The target was a response regulator receiver protein from Thermobaculum terrenum.

Target sequence: MTWSKAGSPRYHNILIVEDEAPFRKILARNLSKHGLRVLEADTVAAALRTIESENPDLLLLDIHLPDDTGWELLRVLQRRGVEIPTIVVTAVRVPEARRREFQPLAMLIKPFPLDALLHHILGEEVSNG

Starting minibinder sequence: SEKEKKALKKELMKQINETFMLLLIARAKIKGTSSKKEKKYWKEKFKEYLKTFEKALDQEDAL

The predicted pose of the binder on its target:
């Protein structure tokens, strides 16, 4: 096996579930320049359709959505036996029962710096570069 | 020099992180207020921060 100088990203297809379009779009642009295929949804319903058709390997999920909570999205996925690593974004502290129920990859309480998000998505290999 | 570029990139990343956090704060204020006047204020701040964030990202990309 030859050396992998930069290594592949851990994830390749991320779905951003966020209802604020200008913010979602610029975040998607930033992630795309890091080599990710970025999918976008602005509601729970749209996210479920995209997950079914595109099968992303990482979910970036804002809990506060216009049609339902992001917890309902995760509950539907759980009922369907769909397991996708999920970074939950929330404005409030989450009860431990929620963490145990859905076991997200990470939970980011607003506000947080972009570096914290990128660290969870890309890991340490991005920092040398 | 490479040392100067690295220092500038570090400073830009600090600005990017600060502006990103301001965006998240403004978004939370918009969602959390019942005042039409305060909501309008934070919507204007959100637009301002978004422009600043986008410019900072573009500047970092140019390095």
């Amino acid at each position: 096996m030859t050396w992998s100088k930069a290594g592949s990203p851990r994830y390749h297809n991320i779905l951003i579930v966020e209802d604020e379009a200008p913010f979602r779009k610029i975040l998607a642009r930033n992630l795309s320049k890091h080599g990710l295929r970025v999918l976008e949804a602005d509601t729970v319903a749209a996210a479920l359709r995209t997950i079914e058709s595109e099968n992303p390997d990482l979910l970036l999920l804002d809990i506060h959505l216009p049609d339902d909570t992001g917890w309902e999205l995760l509950r539907v996925l759980q009922r369907r036996g769909v397991e996708i690593p999920t970074i939950v974004v929330t404005a409030v502290r989450v009860p431990e029962a929620r963490r145990r129920e859905f076991q997200p990859l990470a939970m980011l309480i607003k506000p947080f710096p972009l570096d914290a998000l990128l660290h969870h998505i890309l890991g340490e290999e991005v920092s040398n570069g | 020099s490479e040392k100067e570029k690295k220092a500038l990139k570090k400073e830009l990343m600090k600005q990017i992180n600060e502006t990103f956090m301001l965006l998240l704060i403004a978004r939370a204020k918009i969602k959390g207020t019942s005042s039409k006047k305060e909501k309008k204020y934070w919507k204007e701040k959100f637009k301002e921060y978004l422009k600043t964030f986008e410019k900072a990202l573009d500047q970092e990309d140019a390095l």

All structures and binding effects described here were computed, not measured.

The first variant combined L23V, F46R and L50I, and was predicted to bind about as well as the starting design. Binder R46 added a salt bridge to target E20, and I50 reached target I26 as well as P22. However, V23 shifted from target F23 to I26, and binder L57 lost its contact with I26. Gains and losses may have cancelled, and the starting design remained the current lead.

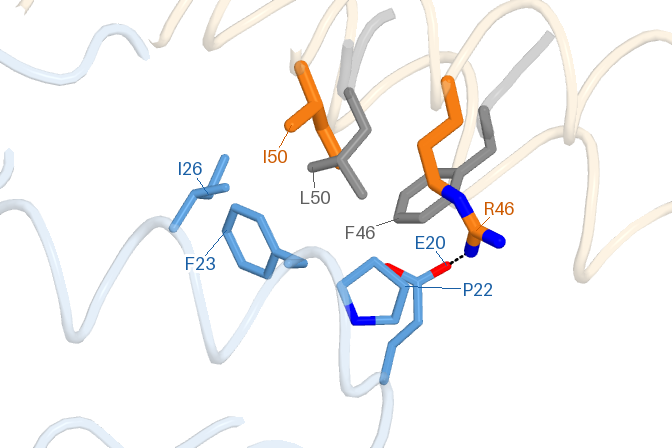
F46R and L50I near target E20, P22, F23 and I26, with old side chains in gray, new ones in orange and target residues in blue. Dashes in these pictures mark polar contacts in a single prediction; only those that persist from model to model count as bonds in the text.

The N17V, L50M, E54M variant appeared, as modelled, to bind far less strongly than the current lead. It could not be placed reliably on the target. Binder N17 had hydrogen-bonded to the backbone of target L114 and D115 and to the D115 side chain, which valine's side chain cannot do. That loss was a plausible cause, although E54M also removed a salt bridge to target R29.

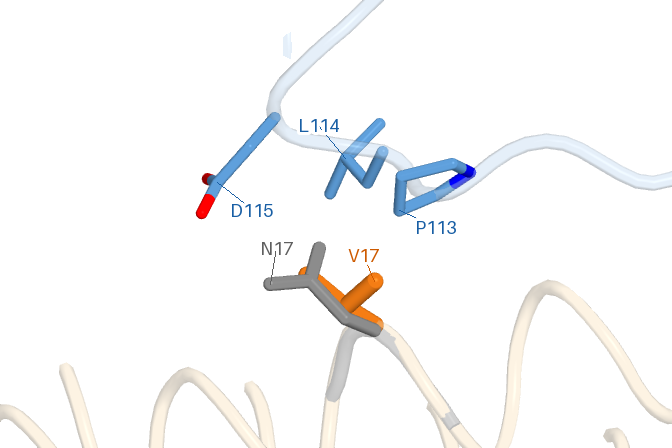
N17V near target P113, L114 and D115, with the variant superimposed on the earlier design's pose.

The L23V, L24Y variant showed improved predicted binding. Binder V23 still touched target F23, and Y24 met the same target residues as the leucine had: F23, K110, P111 and F112. The larger aromatic ring may have covered this mostly nonpolar patch more fully, though neither mutation was tested alone. Both were carried forward in what became the current lead.

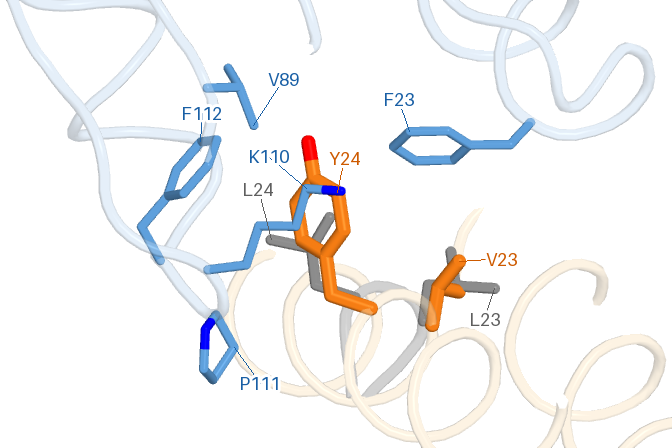
L24Y and L23V near target F23, V89, K110, P111 and F112.

In terms of predicted binding, A7E, M13R and V23L together were neither a gain nor a loss. Binder position 7 made no lasting contact with the target as either residue. R13 formed a salt bridge with target D115, which methionine had only grazed, and L23 rested on target F23 as valine had. Binder I16 lost target L114, possibly offsetting the new charge pair. The current lead was kept.

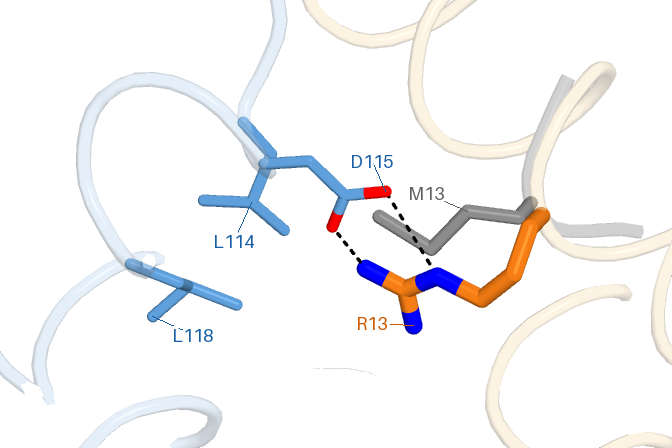
M13R near target L114, D115 and L118.

One would expect the F20L, E54V, L57I variant to bind much more weakly than the current lead. Binder F20 had lain against target F23, F112, P113 and L114, whereas leucine reached only F23 and L114. V54 gave up the salt bridge to target R29, and I57 made only glancing contacts. Poorer filling of the hydrophobic center of the site probably contributed, and the variant was set aside.

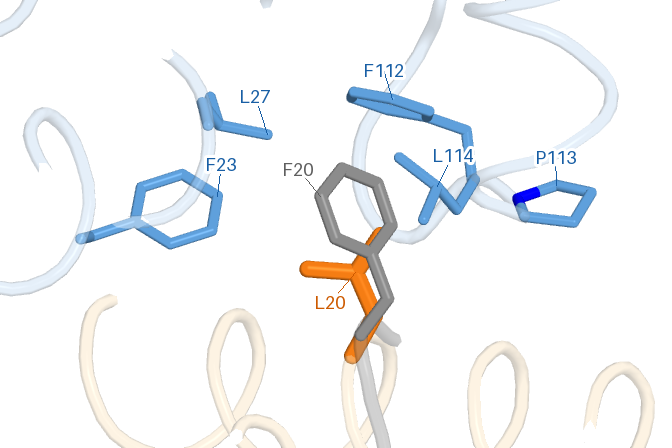
F20L near target F23, L27, F112, P113 and L114.

Set against the current lead, the M13E, M21Y, L50R variant was predicted to bind far more weakly. No dependable bound arrangement emerged. E13 would put a negative charge near target D115, Y21 a bulky ring against target P111 to P113, and R50 a charge against nonpolar target P22, F23 and I26. Any of these could have been responsible.

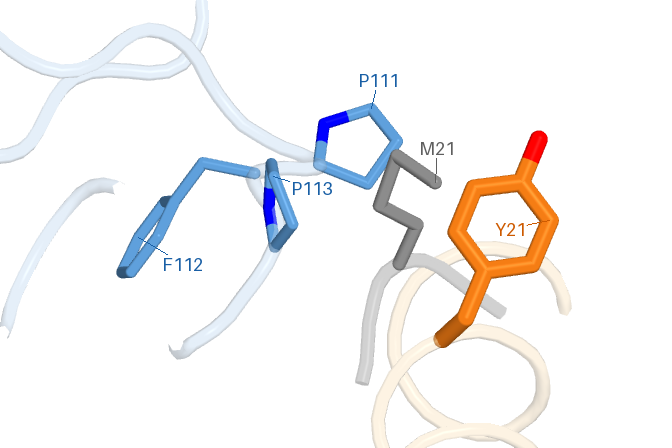
M21Y near target P111, F112 and P113.

The M13R, V23L variant seemed, by prediction, to bind about as strongly as the current lead. Binder R13 again paired with target D115, while binder I16 lost target L114 and binder F20 moved from target F23 toward I26 and L27. This matched the earlier variant that also carried A7E, suggesting that position 7 mattered little. Neither mutation was retained at this step.

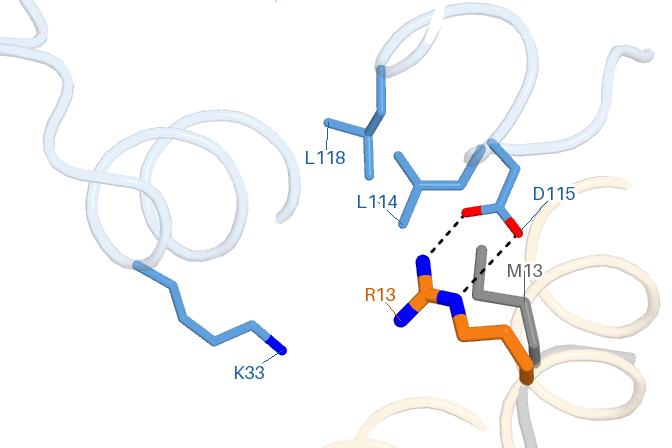
M13R near target K33, L114, D115 and L118.

The E54Y, L57A variant showed essentially unchanged predicted binding. Binder Y54 lay against target I26 and R29 without the glutamate's salt bridge, and A57 lost the leucine's contact with target N30. Neither interaction therefore seemed essential, although the tyrosine ring may have compensated through packing. The current lead stood.

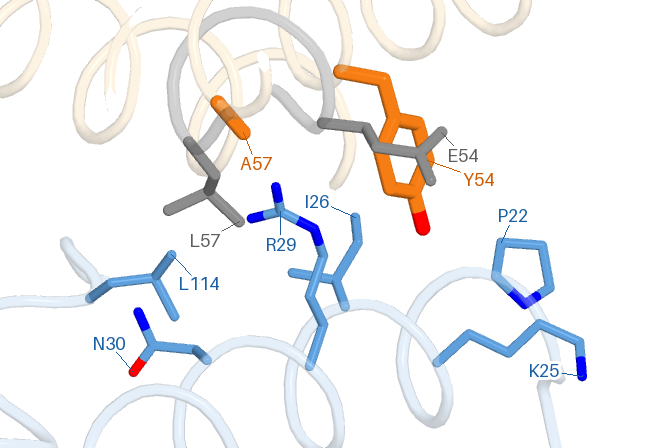
E54Y and L57A near target P22, K25, I26, R29, N30 and L114.

For predicted binding, R27N, L50F and E54F were a large step backward. In the current lead, binder R27 formed salt bridges with target E18, D19 and D62, the acidic cluster of the site. The short, neutral N27 touched only target F23. F50 lost target F23, and F54 could not pair with target R29. Since tyrosine had been tolerated at position 54, the changes at 27 and 50 were the likelier causes.

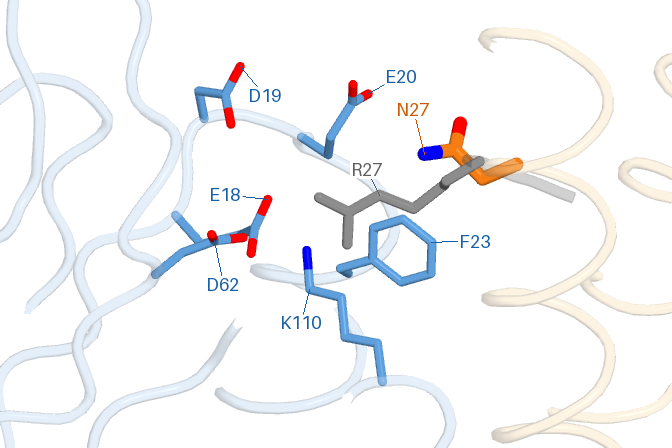
R27N near target E18, D19, E20, F23, D62 and K110.

The F20Y, Y24L variant would be expected to bind more weakly than the current lead. Both new side chains touched the same target residues as their predecessors, so the contacts did not explain the decline. Y24L undid part of the earlier gain, consistent with a preference for tyrosine there, but the added hydroxyl at binder position 20 may also have suited its nonpolar surroundings poorly. The variant was not adopted.

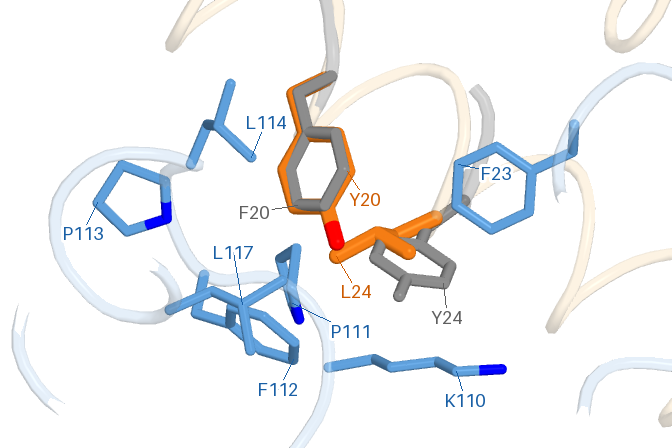
F20Y and Y24L near target F23, K110, P111, F112, P113, L114 and L117.

Compared with the current lead, the F20L, L57I variant bound much more weakly in the prediction. Binder I57 kept the contact with target N30, but L20 again fell short of target F112 and P113. Binder M21 lost those same residues, and binder I25 lost target P111. With E54 intact this time, the result pointed to F20L loosening the hold on this target loop, though L57I could not be excluded.

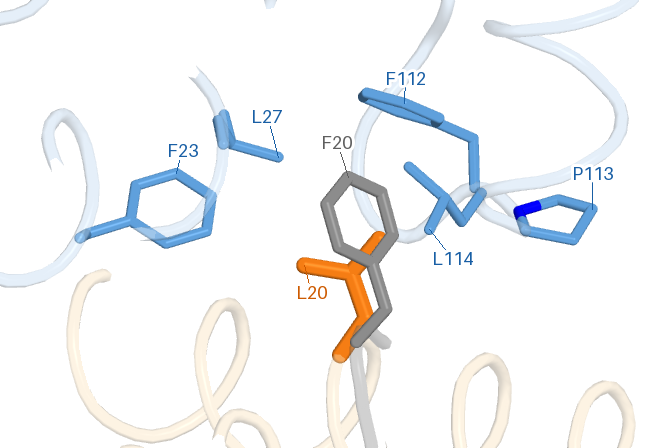
F20L near target F23, L27, F112, P113 and L114.

The F20L, R27E variant was predicted to bind less strongly than the current lead. Binder L20 once more missed target F112 and P113. E27 gained a salt bridge with target K110 but sat close to the like-charged target E18 and D62. The contacts did not show why the predicted loss was smaller than with the other F20L variants. The current lead was unchanged.

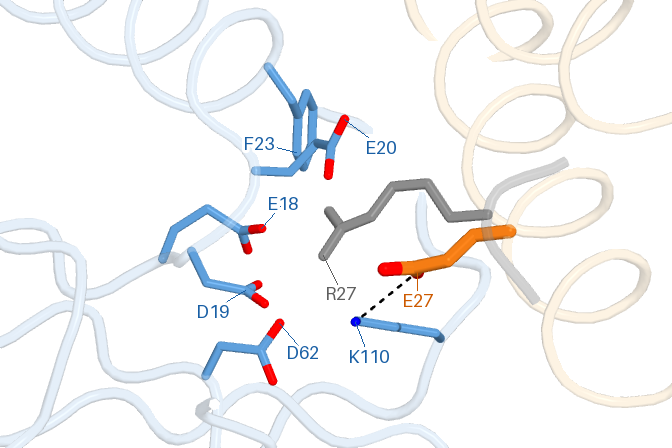
R27E near target E18, D19, E20, F23, D62 and K110.

The M21R, F46W variant showed about the same computed binding as the current lead. Binder R21 preserved the methionine's contacts with target P111, F112 and P113, presumably through the aliphatic part of its side chain. W46 settled against target E20 and P22, where phenylalanine had made little contact, without evident benefit. Neither mutation was carried forward.

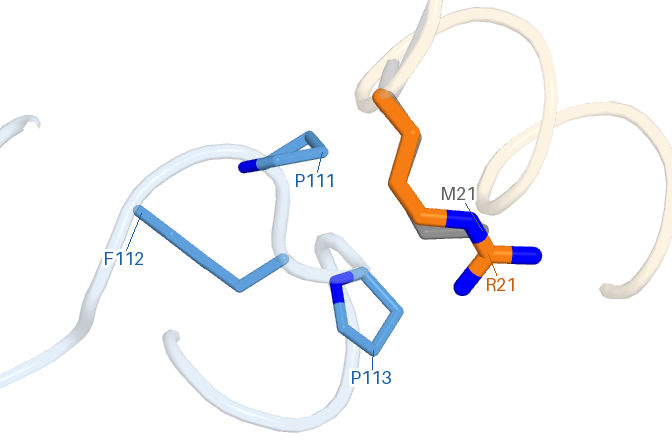
M21R near target P111, F112 and P113.

In predicted binding, F46Q, F53Y and E54D marked a steep decline from the current lead. The variant had no well-defined position on the target, so its contacts could not be assessed. Binder F53 had been seated on target I26 and L114, where a hydroxyl might be hard to accommodate, and aspartate at position 54 would offer less surface to target I26. The individual effects were unresolved.

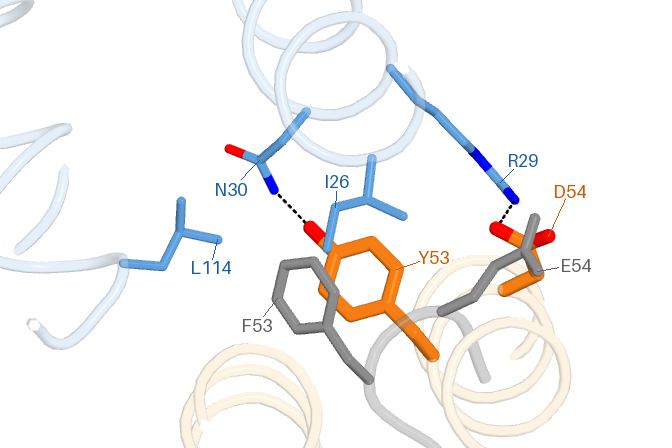
F53Y and E54D near target I26, R29, N30 and L114.

One would expect the R27Q, F46N variant to bind far less tightly than the current lead. Binder Q27 still touched target E20 but lacked the salt bridges to target E18, D19 and D62, and N46 made no persistent contact. Because binder F46 had only brushed the target, loss of the positive charge at 27 was the more probable explanation. New peripheral salt bridges to target R29 and K33 evidently did not compensate.

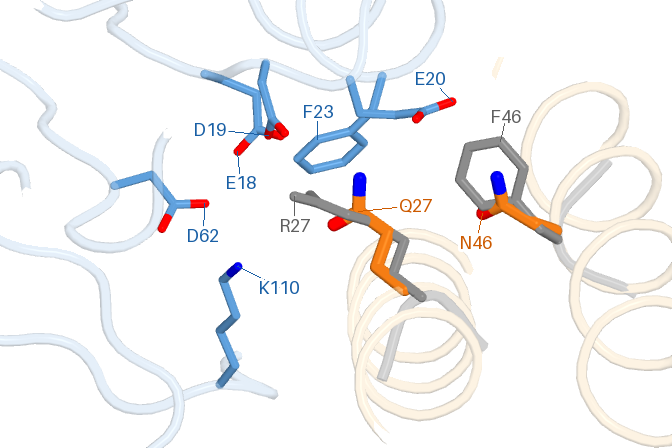
R27Q and F46N near target E18, D19, E20, F23, D62 and K110.

Relative to the current lead, the M21R, L50V, D61S variant was computed to bind much more weakly. Binder R21 now touched only target P111, V50 kept target I26 but lost P22 and F23, and S61 gave up the salt bridge with target K33. M21R had been tolerated alongside F46W, which suggested that the shorter residue at 50, the lost charge at 61, or the combination was at fault.

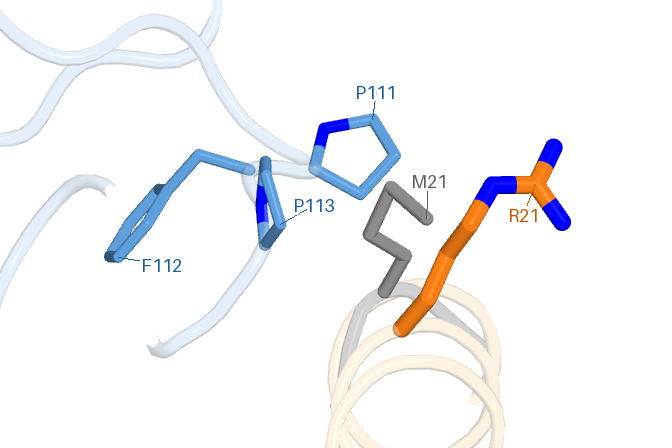
M21R near target P111, F112 and P113.

The F20M, E54Q variant seemed, as modelled, to bind about as strongly as the current lead. Unlike leucine, binder M20 maintained contact with target F112 and P113 along with F23 and L114, and it also reached target L27. Reach may thus have mattered more than aromaticity at this position. Q54 stayed on target I26, and the salt bridge to R29 again appeared dispensable. The current lead was retained.

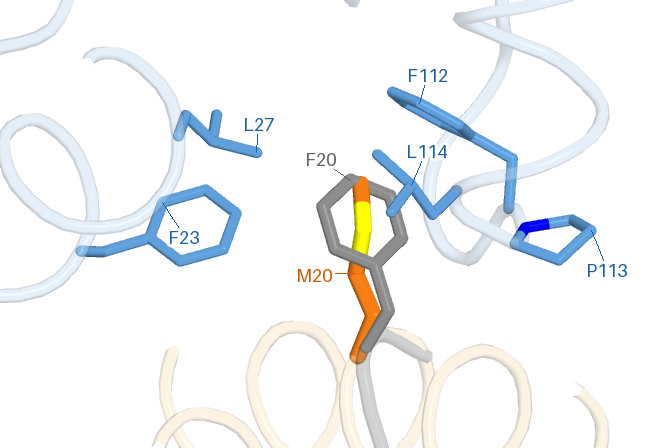
F20M near target F23, L27, F112, P113 and L114.

The I16S, F53H, E54D variant showed sharply reduced predicted binding. Binder S16 and H53 both lost target L114, and D54 kept the salt bridge to target R29 but lost I26. Binder N17 also lost its hydrogen bonds to the target backbone at L114 and D115. A new hydrogen bond from H53 to target N30 apparently could not make up for the loss of nonpolar packing, and the variant was set aside.

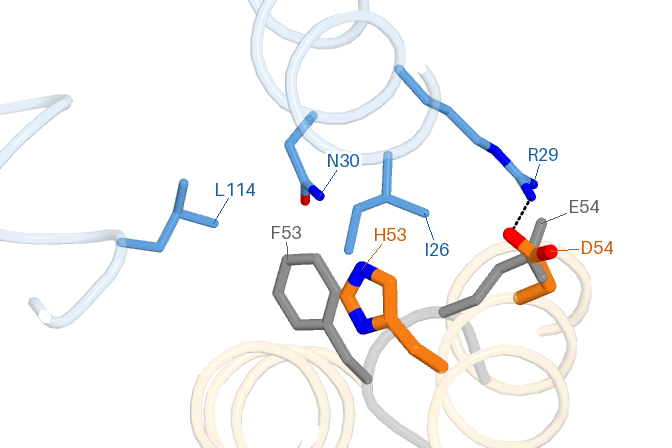
E54D and F53H near target I26, R29, N30 and L114.

In terms of predicted binding, M13R, M21K and G32S together were an improvement over the current lead. Binder R13 formed its salt bridge with target D115, this time without displacing other contacts, and K21 stayed against target P111, F112 and P113. S32 had no stable target contact, though replacing glycine may have steadied the helix. M13R had brought no gain when paired with V23L, and no single mutation could be credited. All three were carried forward.

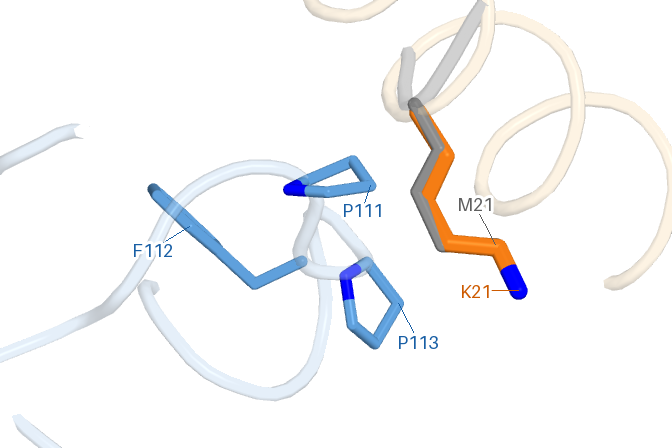
M21K near target P111, F112 and P113.

This variant was the best design overall. It differed from the start by M13R, M21K, L23V, L24Y and G32S, had a confidently modelled interface, and was predicted to bind far better than the starting design.

Final minibinder sequence: SEKEKKALKKELRKQINETFKLVYIARAKIKSTSSKKEKKYWKEKFKEYLKTFEKALDQEDAL

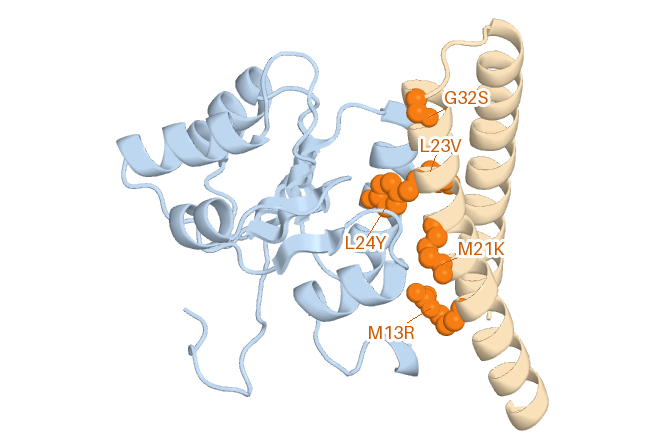
The final complex, with the target in pale blue, the binder in pale orange and side chains that differ from the start as orange spheres.

Overall, the predictions favored a binder that covered target F23 and the stretch from P111 to L114 with hydrophobic side chains, flanked by matched polar groups. On the binder's first helix, this meant phenylalanine or methionine at 20, probably tyrosine at 24, and a long, flexible residue at 21. They also favored keeping N17 for hydrogen bonds to target L114 and D115, and R27 for the acidic cluster of target E18, D19 and D62. Arginine at 13 complemented target D115, although it was not shown to help alone. Binder I16, F53 and leucine or isoleucine at 50 completed the nonpolar cover over target P22, I26 and L114, while binder positions 23, 46, 54 and 57 tolerated some substitution.

The predictions disfavored variants with leucine at binder position 20, valine at 17, a neutral or acidic residue at 27, aspartate at 54, or more polar residues at 16, 50 and 53. Because the mutations were always made in groups, these preferences remained inferences. Added salt bridges at the rim did not rescue predicted binding when the hydrophobic center or the pairing with the acidic cluster had been weakened.